The target is a winged helix-turn-helix domain-containing protein from Pseudomonadota.

Target sequence: MTKSTRKDFRMVGPKPQTHLLLDHFSDKSSITAVEAAALYRIRSLSRRIVDLKKEGHRFSKQHSVDPTGQRYVRYHYLGLSQSGSAV

Starting antibody Fv, numbered sequentially along each chain: VH: EVQLVESGGGVVQPGRSLRLSCAASGFTFGLADMHWVRQAPGKGLEWVAVISYNGGETYYADSVKGRFTISRDNSKSTLYLQMNNLRAEDTAVYYCARMKLIRSSSSDGYVGFLDYWGQGTLVTVSS VL: QSVLTQPPSVSAAPGQKVTISCSGSSSIDGNWAASWYQQLPGTAPKLLIYDNSNRASGIPDRFSGSKSGTSATLGITGLQTGDEADYYCGTWEGSLYRYVFGGGTKLTVL

Predicted starting complex, target first:
């Protein structure tokens, strides 16, 4: 599918969503599922984080509870892995 | 604070080459898509080129395709524009700019916009 | 011909309101999203508005944006002499992998 083969600038499939997340992390150090849904219409943040980890990006989880008692995770971006970055 | 600082402009003869640099700071450069935009004296803005965050995709305006090459060195947080076979009509102030992407409010497409710009570097092509 | 068309100039007195239009040609996706840039004399462009109506950080609310059909509009109320500048609309044409600017509008505040 010609529209889906250009991952850097097309919004089709999971890889376009990972592009949006990397752009988010150019300015921000973290994200939650609520923020990802609101800003980027990403329905499964955890799956996109797994996709990014497969490409060598590192994250930590901050587990929290909101005022209504719902548990959530804030993912903190830690950069590329040692093997994934010459820098 | 995001900063973009262009350098490498100057006066050159037609047919010659120049390489522009854009030094970036205040954000994670290797995660942002970057553009070059130019403005001829007394004229409007003309988009020149874009490079993806990882350097894997590049695209050019028709007016520069085949003569200009956009590149980046993420380890140095630096964007480049190699300009070959320069013509008088390439005379302009050259800006680097950072693109932000969001999901469109009205469609499934990207909305891209240039949220930070450098101060520009002047290239003059004349004999 | 131009993908985005702006009037070459507009003018108004201090304290008044002005609008600047940006019309998409038939070749552009009708759902294109407008950004607006201000270029003060002798300076680099600065983002004012993105995604038709969102103000960039630090932009006062007397600057507003809207879009109806294929035409986008920048509105400026309470005009100040410091608003005298060139204004450009722009959009990312993602399917064509390019950024497009309108021709620019010179605002004169008299």
């Amino acid at each position: 599918m010609t529209k889906s083969t250009r991952k850097d600038f097309r919004m089709v499939g999971p890889k376009p969503q990972t592009h949006l997340l990397l752009d988010h992390f150019s300015d921000k150090s973290s994200i939650t599922a609520v923020e990802a849904a609101a800003l980027y219409r990403i329905r499964s943040l955890s799956r996109r984080i797994v996709d990014l980890k497969k490409e060598g990006h590192r994250f930590s989880k901050q587990h929290s509870v909101d005022p209504t008692g719902q548990r959530y995770v804030r993912y903190h971006y830690l950069g590329l892995s040692q093997s994934g970055s010459a820098v | 604070e995001v900063q973009l600082v262009e350098s490498g402009g100057g006066v050159v003869q037609p047919g010659r080459s120049l390489r522009l640099s854009c030094a970036a700071s205040g954000f994670t450069f290797g995660l942002a898509d970057m553009h070059w935009v130019r403005q001829a004296p007394g004229k409007g803005l003309e988009w020149v080129a874009v490079i993806s965050y990882n350097g894997g995709e590049t695209y050019y305006a028709d007016s520069v395709k085949g003569r200009f090459t956009i590149s980046r060195d993420n380890s140095k947080s630096t964007l480049y524009l190699q300009m070959n076979n320069l013509r008088a009509e390439d005379t302009a102030v050259y800006y680097c700019a950072r693109m932000k992407l969001i999901r469109s409010s009205s469609s499934d497409g990207y909305v891209g916009f240039l949220d930070y710009w450098g101060q520009g570097t002047l290239v003059t092509v004349s004999s | 011909q131009s993908v985005l068309t702006q009037p070459p100039s507009v003018s108004a007195a201090p304290g008044q309101k002005v609008t600047i239009s940006c019309s998409g040609s038939s070749s552009i996706d009708g759902n294109w999203a407008a950004s607006w840039y201000q270029q003060l004399p002798g300076t680099a462009p600065k983002l004012l508005i993105y995604d038709n109506s969102n103000r960039a950080s630090g932009i006062p609310d007397r600057f507003s944006g809207s879009k109806s059909g294929t035409s986008a509009t920048l509105g400026i109320t309470g005009l100040q002499t410091g608003d005298e500048a060139d204004y450009y609309c722009g959009t990312w044409e993602g399917s064509l992998y390019r950024y497009v600017f309108g021709g620019g509008t010179k605002l004169t505040v008299l």

All structures and binding effects described here are computed predictions, not laboratory measurements.

## Heavy-chain Met99Ala

Introduced into the starting design, heavy-chain Met99Ala produces a large loss in predicted binding. This CDR-H3 methionine rests against target Phe9, and the mutant cannot be placed reliably on the target. A lone methyl group probably leaves too much of the methionine's space empty.

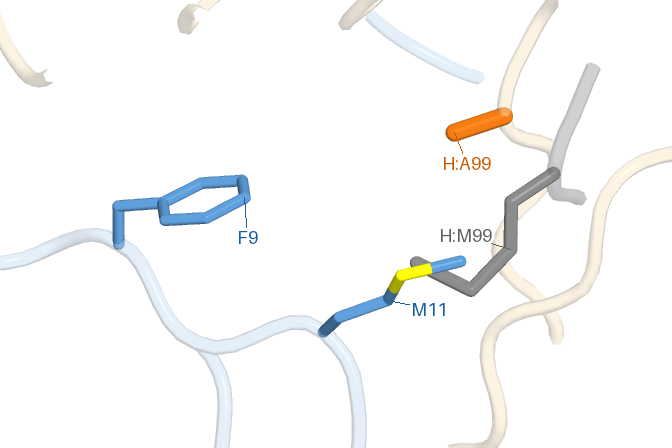
Heavy-chain Met99Ala near target Phe9 and Met11, with the old side chain gray, the new one orange and target residues blue. The close-ups each come from a single predicted structure, whose polar contacts are dashed; a bond that most other predictions lack is treated as absent in the text.

## Heavy-chain Leu31Ile

The heavy-chain Leu31Ile change badly hurts predicted binding. From CDR-H1, the leucine fits against target Leu22, Phe25, Ser26 and Tyr77; with isoleucine, no dependable complex emerges. Both are hydrophobic and equal in size, which suggests that branching next to the backbone suits this patch poorly.

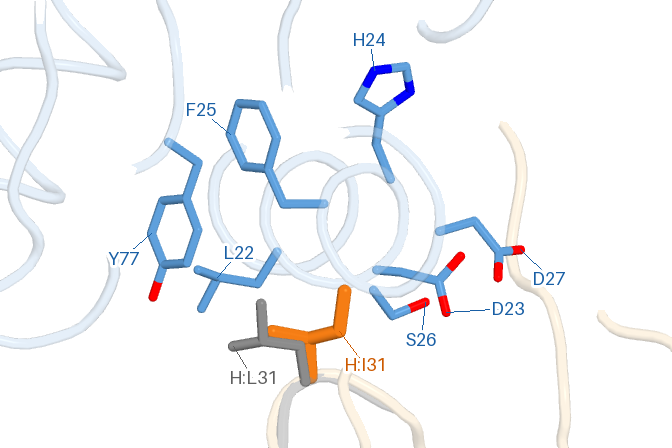
Heavy-chain Leu31Ile, overlaid on the earlier pose beside target Leu22, Phe25, Ser26 and Tyr77.

## Heavy-chain Thr28Ile

Heavy-chain Thr28Ile is predicted to enhance affinity and is carried forward. This CDR-H1 residue keeps its contact and backbone hydrogen bond with target Ser26 and now reaches target Tyr77, whose ring plausibly favors a more hydrophobic neighbor. The antibody also shifts: heavy-chain Glu57 and Tyr59 leave target Phe9, and heavy-chain Asp108 loses its salt bridge to target Arg41.

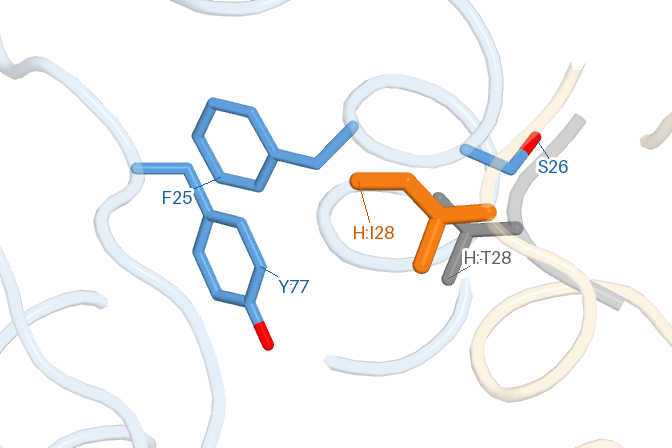
Heavy-chain Thr28Ile with target Phe25, Ser26 and Tyr77.

## Heavy-chain Arg98Ile and Ser105Asn, light-chain Ser95Tyr

Added to the best design so far, heavy-chain Arg98Ile and Ser105Asn with light-chain Ser95Tyr produce a large loss in modelled binding. Arg98 in CDR-H3 forms a salt bridge with target Asp27, whereas Ser105 and Ser95 only graze target Arg41 and Arg6, respectively. Losing the charge pair is a reasonable suspect, but the mutant has no trustworthy pose and the three effects cannot be separated.

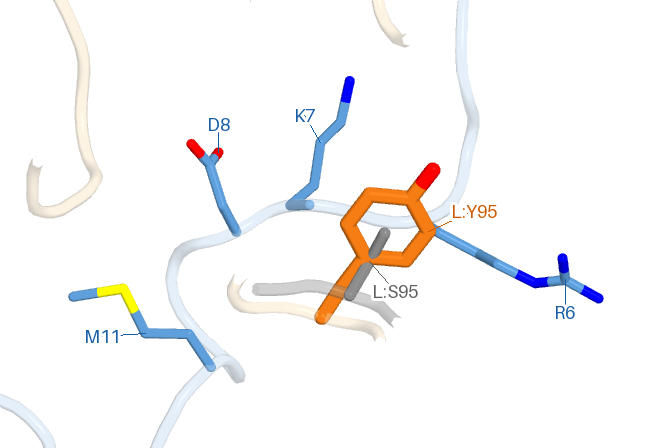
Light-chain Ser95Tyr, overlaid on the earlier pose near target Arg6, Lys7, Asp8 and Met11.

## Light-chain Gly94Pro

The light-chain Gly94Pro change is neutral for predicted binding and is not kept. In CDR-L3, glycine brushes target Met11, and proline brushes both Arg10 and Met11. Elsewhere, heavy-chain Leu101 settles against target Asp23 while heavy-chain Ser107 loses a backbone hydrogen bond to target Arg41, perhaps an even trade.

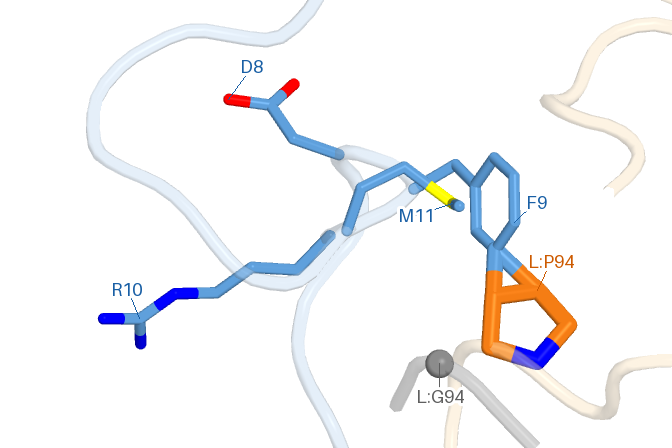
Light-chain Gly94Pro beside target Asp8, Phe9, Arg10 and Met11.

## Heavy-chain Ser105Arg

Heavy-chain Ser105Arg is computed to be affinity-neutral, so serine stays. The CDR-H3 serine only skims target Arg41, and the arginine finds no lasting partner. Heavy-chain Asp108 regains its salt bridge to target Arg41, while heavy-chain Lys100 lies less snugly against target Asp23. Position 105 appears peripheral.

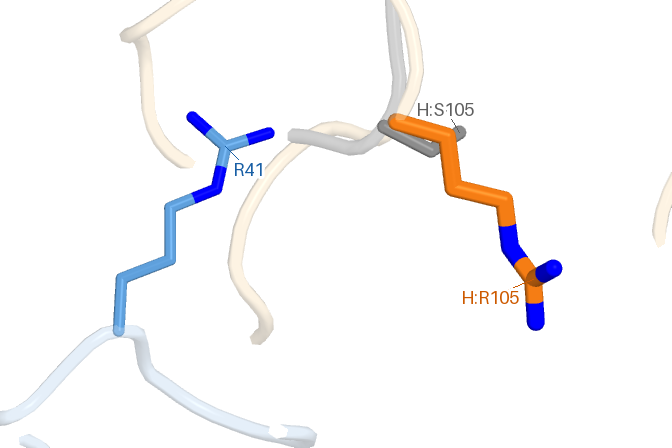
Heavy-chain Ser105Arg with target Arg41.

## Heavy-chain Met99Gln, Val111Thr and Gly112Leu

Introduced together, heavy-chain Met99Gln, Val111Thr and Gly112Leu produce a gain in predicted binding, and all three CDR-H3 edits join the best design so far. In the current pose, residue 99 only grazes target Asp23, whether methionine or glutamine, and the other two make no persistent target contact before or after. The contacts do not explain the gain, and no single edit can take the credit.

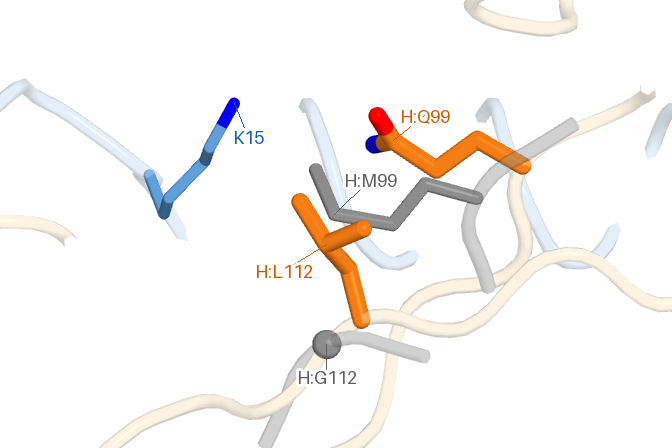
Heavy-chain Met99Gln and Gly112Leu with target Lys15.

## Light-chain Tyr97Met

The light-chain Tyr97Met change leaves predicted binding about the same and is set aside. At this stage the CDR-L3 tyrosine has no stable hold on the target, whereas methionine lies along target Arg10 and Met11. Added contact need not mean added affinity.

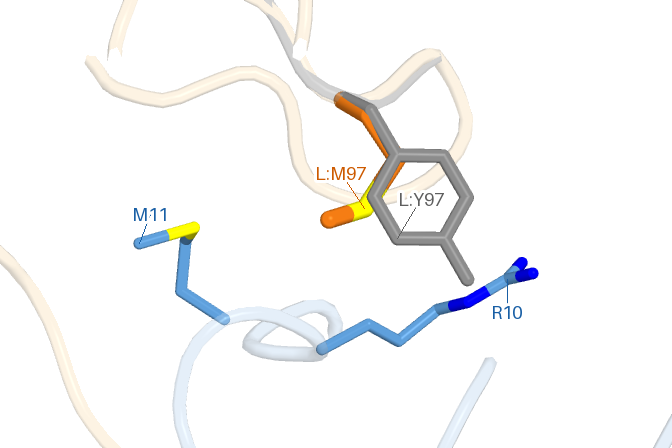
Light-chain Tyr97Met near target Arg10 and Met11, with the earlier antibody overlaid on the new pose.

## Heavy-chain Asp33Gly

Heavy-chain Asp33Gly is predicted to reduce affinity sharply. The CDR-H1 aspartate hydrogen-bonds to target His19; glycine makes no lasting contact, and the pose moves. Removing the side chain altogether may leave a gap or loosen the loop.

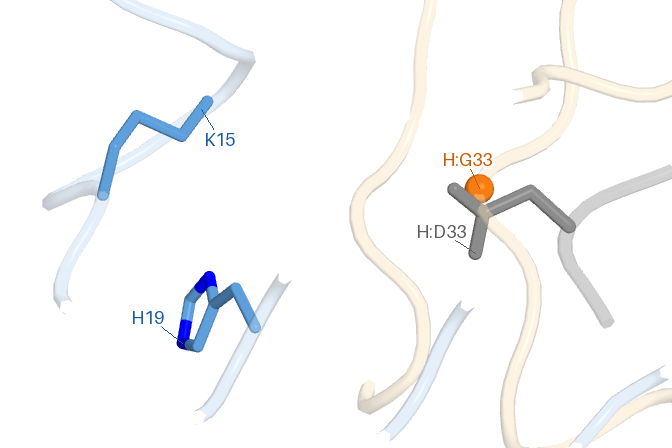
Heavy-chain Asp33Gly with target Lys15 and His19.

## Heavy-chain Asp33Val

Placed in the best design so far, heavy-chain Asp33Val produces a gain in predicted binding and is kept. Valine also gives up the hydrogen bond, touching target Val12 and His19 only lightly. As the antibody repositions, heavy-chain Tyr53 trades target His19 for Pro14, heavy-chain Leu101 gains target Phe9 and Pro16, and heavy-chain Lys100 loses its salt bridge to target Asp23.

The hydrogen bond therefore looks dispensable. Unlike glycine, valine retains some bulk, which may support a more hydrophobic fit for its neighbors.

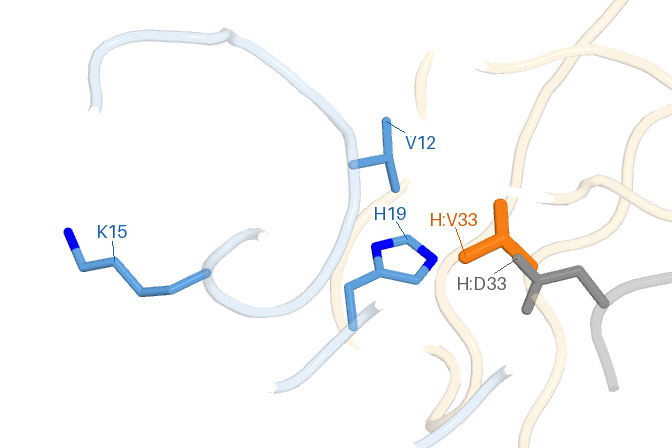
Heavy-chain Asp33Val with target Val12, Lys15 and His19.

## Heavy-chain Lys100Arg

The heavy-chain Lys100Arg change helps predicted binding and is carried forward. The CDR-H3 lysine pairs with target Asp27 and lies against target Asp23, hydrogen-bonding to its backbone. Arginine gives up that backbone bond but forms salt bridges with both aspartates and a hydrogen bond to target Ser26. Its broad guanidinium group seems better able to span this acidic patch.

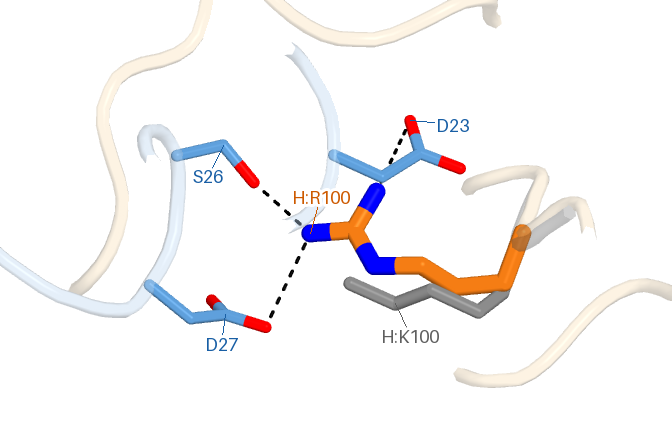
Heavy-chain Lys100Arg with target Asp23, Ser26 and Asp27.

## Heavy-chain Leu31Thr

Heavy-chain Leu31Thr is modelled as strongly affinity-reducing. Threonine retains contact with target Leu22, Ser26 and Tyr77 but misses Phe25. Heavy-chain Val33 and Tyr53 gain contacts with target His19 and His57, respectively, while heavy-chain Arg103 approaches the like-charged target Arg6. Threonine branches at the beta carbon just as isoleucine does, so both results point to a need for leucine's shape.

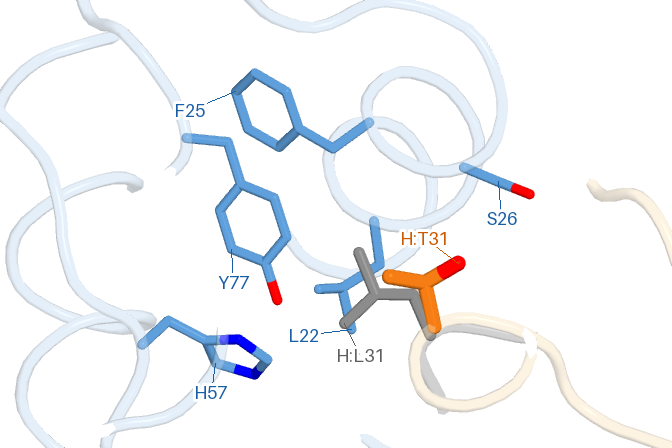
Heavy-chain Leu31Thr among target Leu22, Phe25, Ser26, His57 and Tyr77.

## Heavy-chain Leu101Val and Tyr110Trp, light-chain Gly94Tyr

Together, heavy-chain Leu101Val and Tyr110Trp and light-chain Gly94Tyr produce a large loss in predicted binding. In the best design so far, Leu101 nestles among target Phe9, Met11, Pro16, His19 and Leu20, Tyr110 covers target Phe9 and Pro16, and Gly94 skims target Arg10. The mutant's placement is uncertain. Valine may underfill the site, or the larger rings may crowd it.

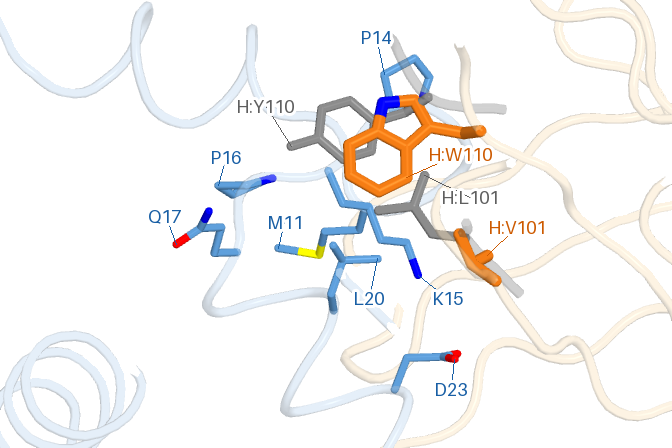
Heavy-chain Leu101Val and Tyr110Trp near target Met11, Pro16, Leu20 and Asp23.

## Heavy-chain Leu112Gly, light-chain Ser95Arg and Tyr97Trp

Combining heavy-chain Leu112Gly with light-chain Ser95Arg and Tyr97Trp severely hurts predicted binding. By now Leu112 sits against target Phe9 and Tyr97 against target Arg10 and Met11, while Ser95 brushes target Arg10. No reliable complex is found for the mutant. Lost hydrophobic contact, repulsion between arginines and tryptophan's bulk are all possible causes.

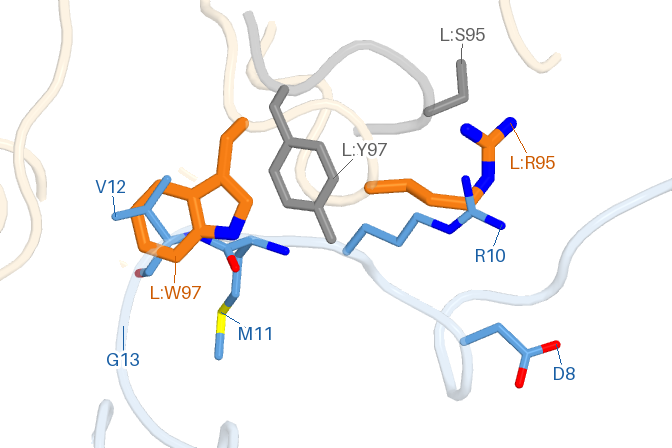
Light-chain Ser95Arg and Tyr97Trp, overlaid on the earlier pose near target Asp8, Arg10, Met11 and Val12.

## Heavy-chain Tyr53Phe

Heavy-chain Tyr53Phe is predicted to be affinity-neutral, and tyrosine stays. The CDR-H2 ring still meets target Pro14 and Leu22, but the hydrogen bond to target Glu55 goes with the hydroxyl. The ring apparently does most of the work.

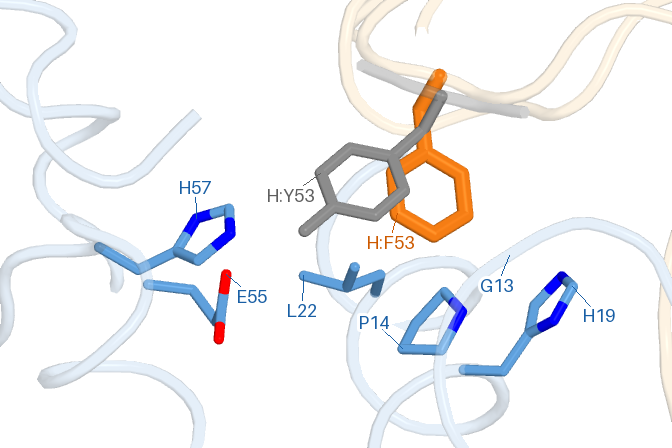
Heavy-chain Tyr53Phe with target Pro14, Leu22 and Glu55.

## The final design and what the target favors

The best design overall carries heavy-chain Thr28Ile, Asp33Val, Met99Gln, Lys100Arg, Val111Thr and Gly112Leu, and is predicted to bind far better than the starting antibody.

Final sequence: VH: EVQLVESGGGVVQPGRSLRLSCAASGFIFGLAVMHWVRQAPGKGLEWVAVISYNGGETYYADSVKGRFTISRDNSKSTLYLQMNNLRAEDTAVYYCARQRLIRSSSSDGYTLFLDYWGQGTLVTVSS VL: QSVLTQPPSVSAAPGQKVTISCSGSSSIDGNWAASWYQQLPGTAPKLLIYDNSNRASGIPDRFSGSKSGTSATLGITGLQTGDEADYYCGTWEGSLYRYVFGGGTKLTVL

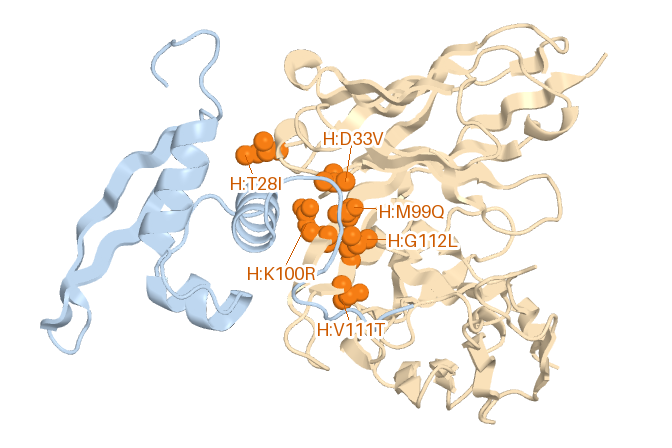
The final complex, with the target pale blue, the antibody pale orange and side chains that differ from the start as orange spheres.

The predictions favor well-fitted hydrophobic side chains on two target patches. Around target Leu22, Phe25 and Tyr77, they prefer leucine at heavy-chain 31, with isoleucine at 28 alongside. Across target Phe9, Met11, Val12, Pro14 and Pro16, the modelled interface rests on heavy-chain Leu101, Tyr110, Leu112 and an aromatic ring at 53, together with light-chain Trp92. Nearby, valine is preferred at heavy-chain 33. The acidic target residues Asp23 and Asp27 call for positive charge, supplied by heavy-chain Arg98 and by arginine in preference to lysine at 100.

In the heavy chain, the predictions argue against beta-branched residues at 31 and against cutting side chains back to glycine at 33 or alanine at 99. Replacing Arg98, Leu101, Tyr110 or Leu112 also looks risky, though that evidence comes only from combined edits. The single edits tried at heavy-chain 105 and light-chain 94 and 97 offer no expected gain.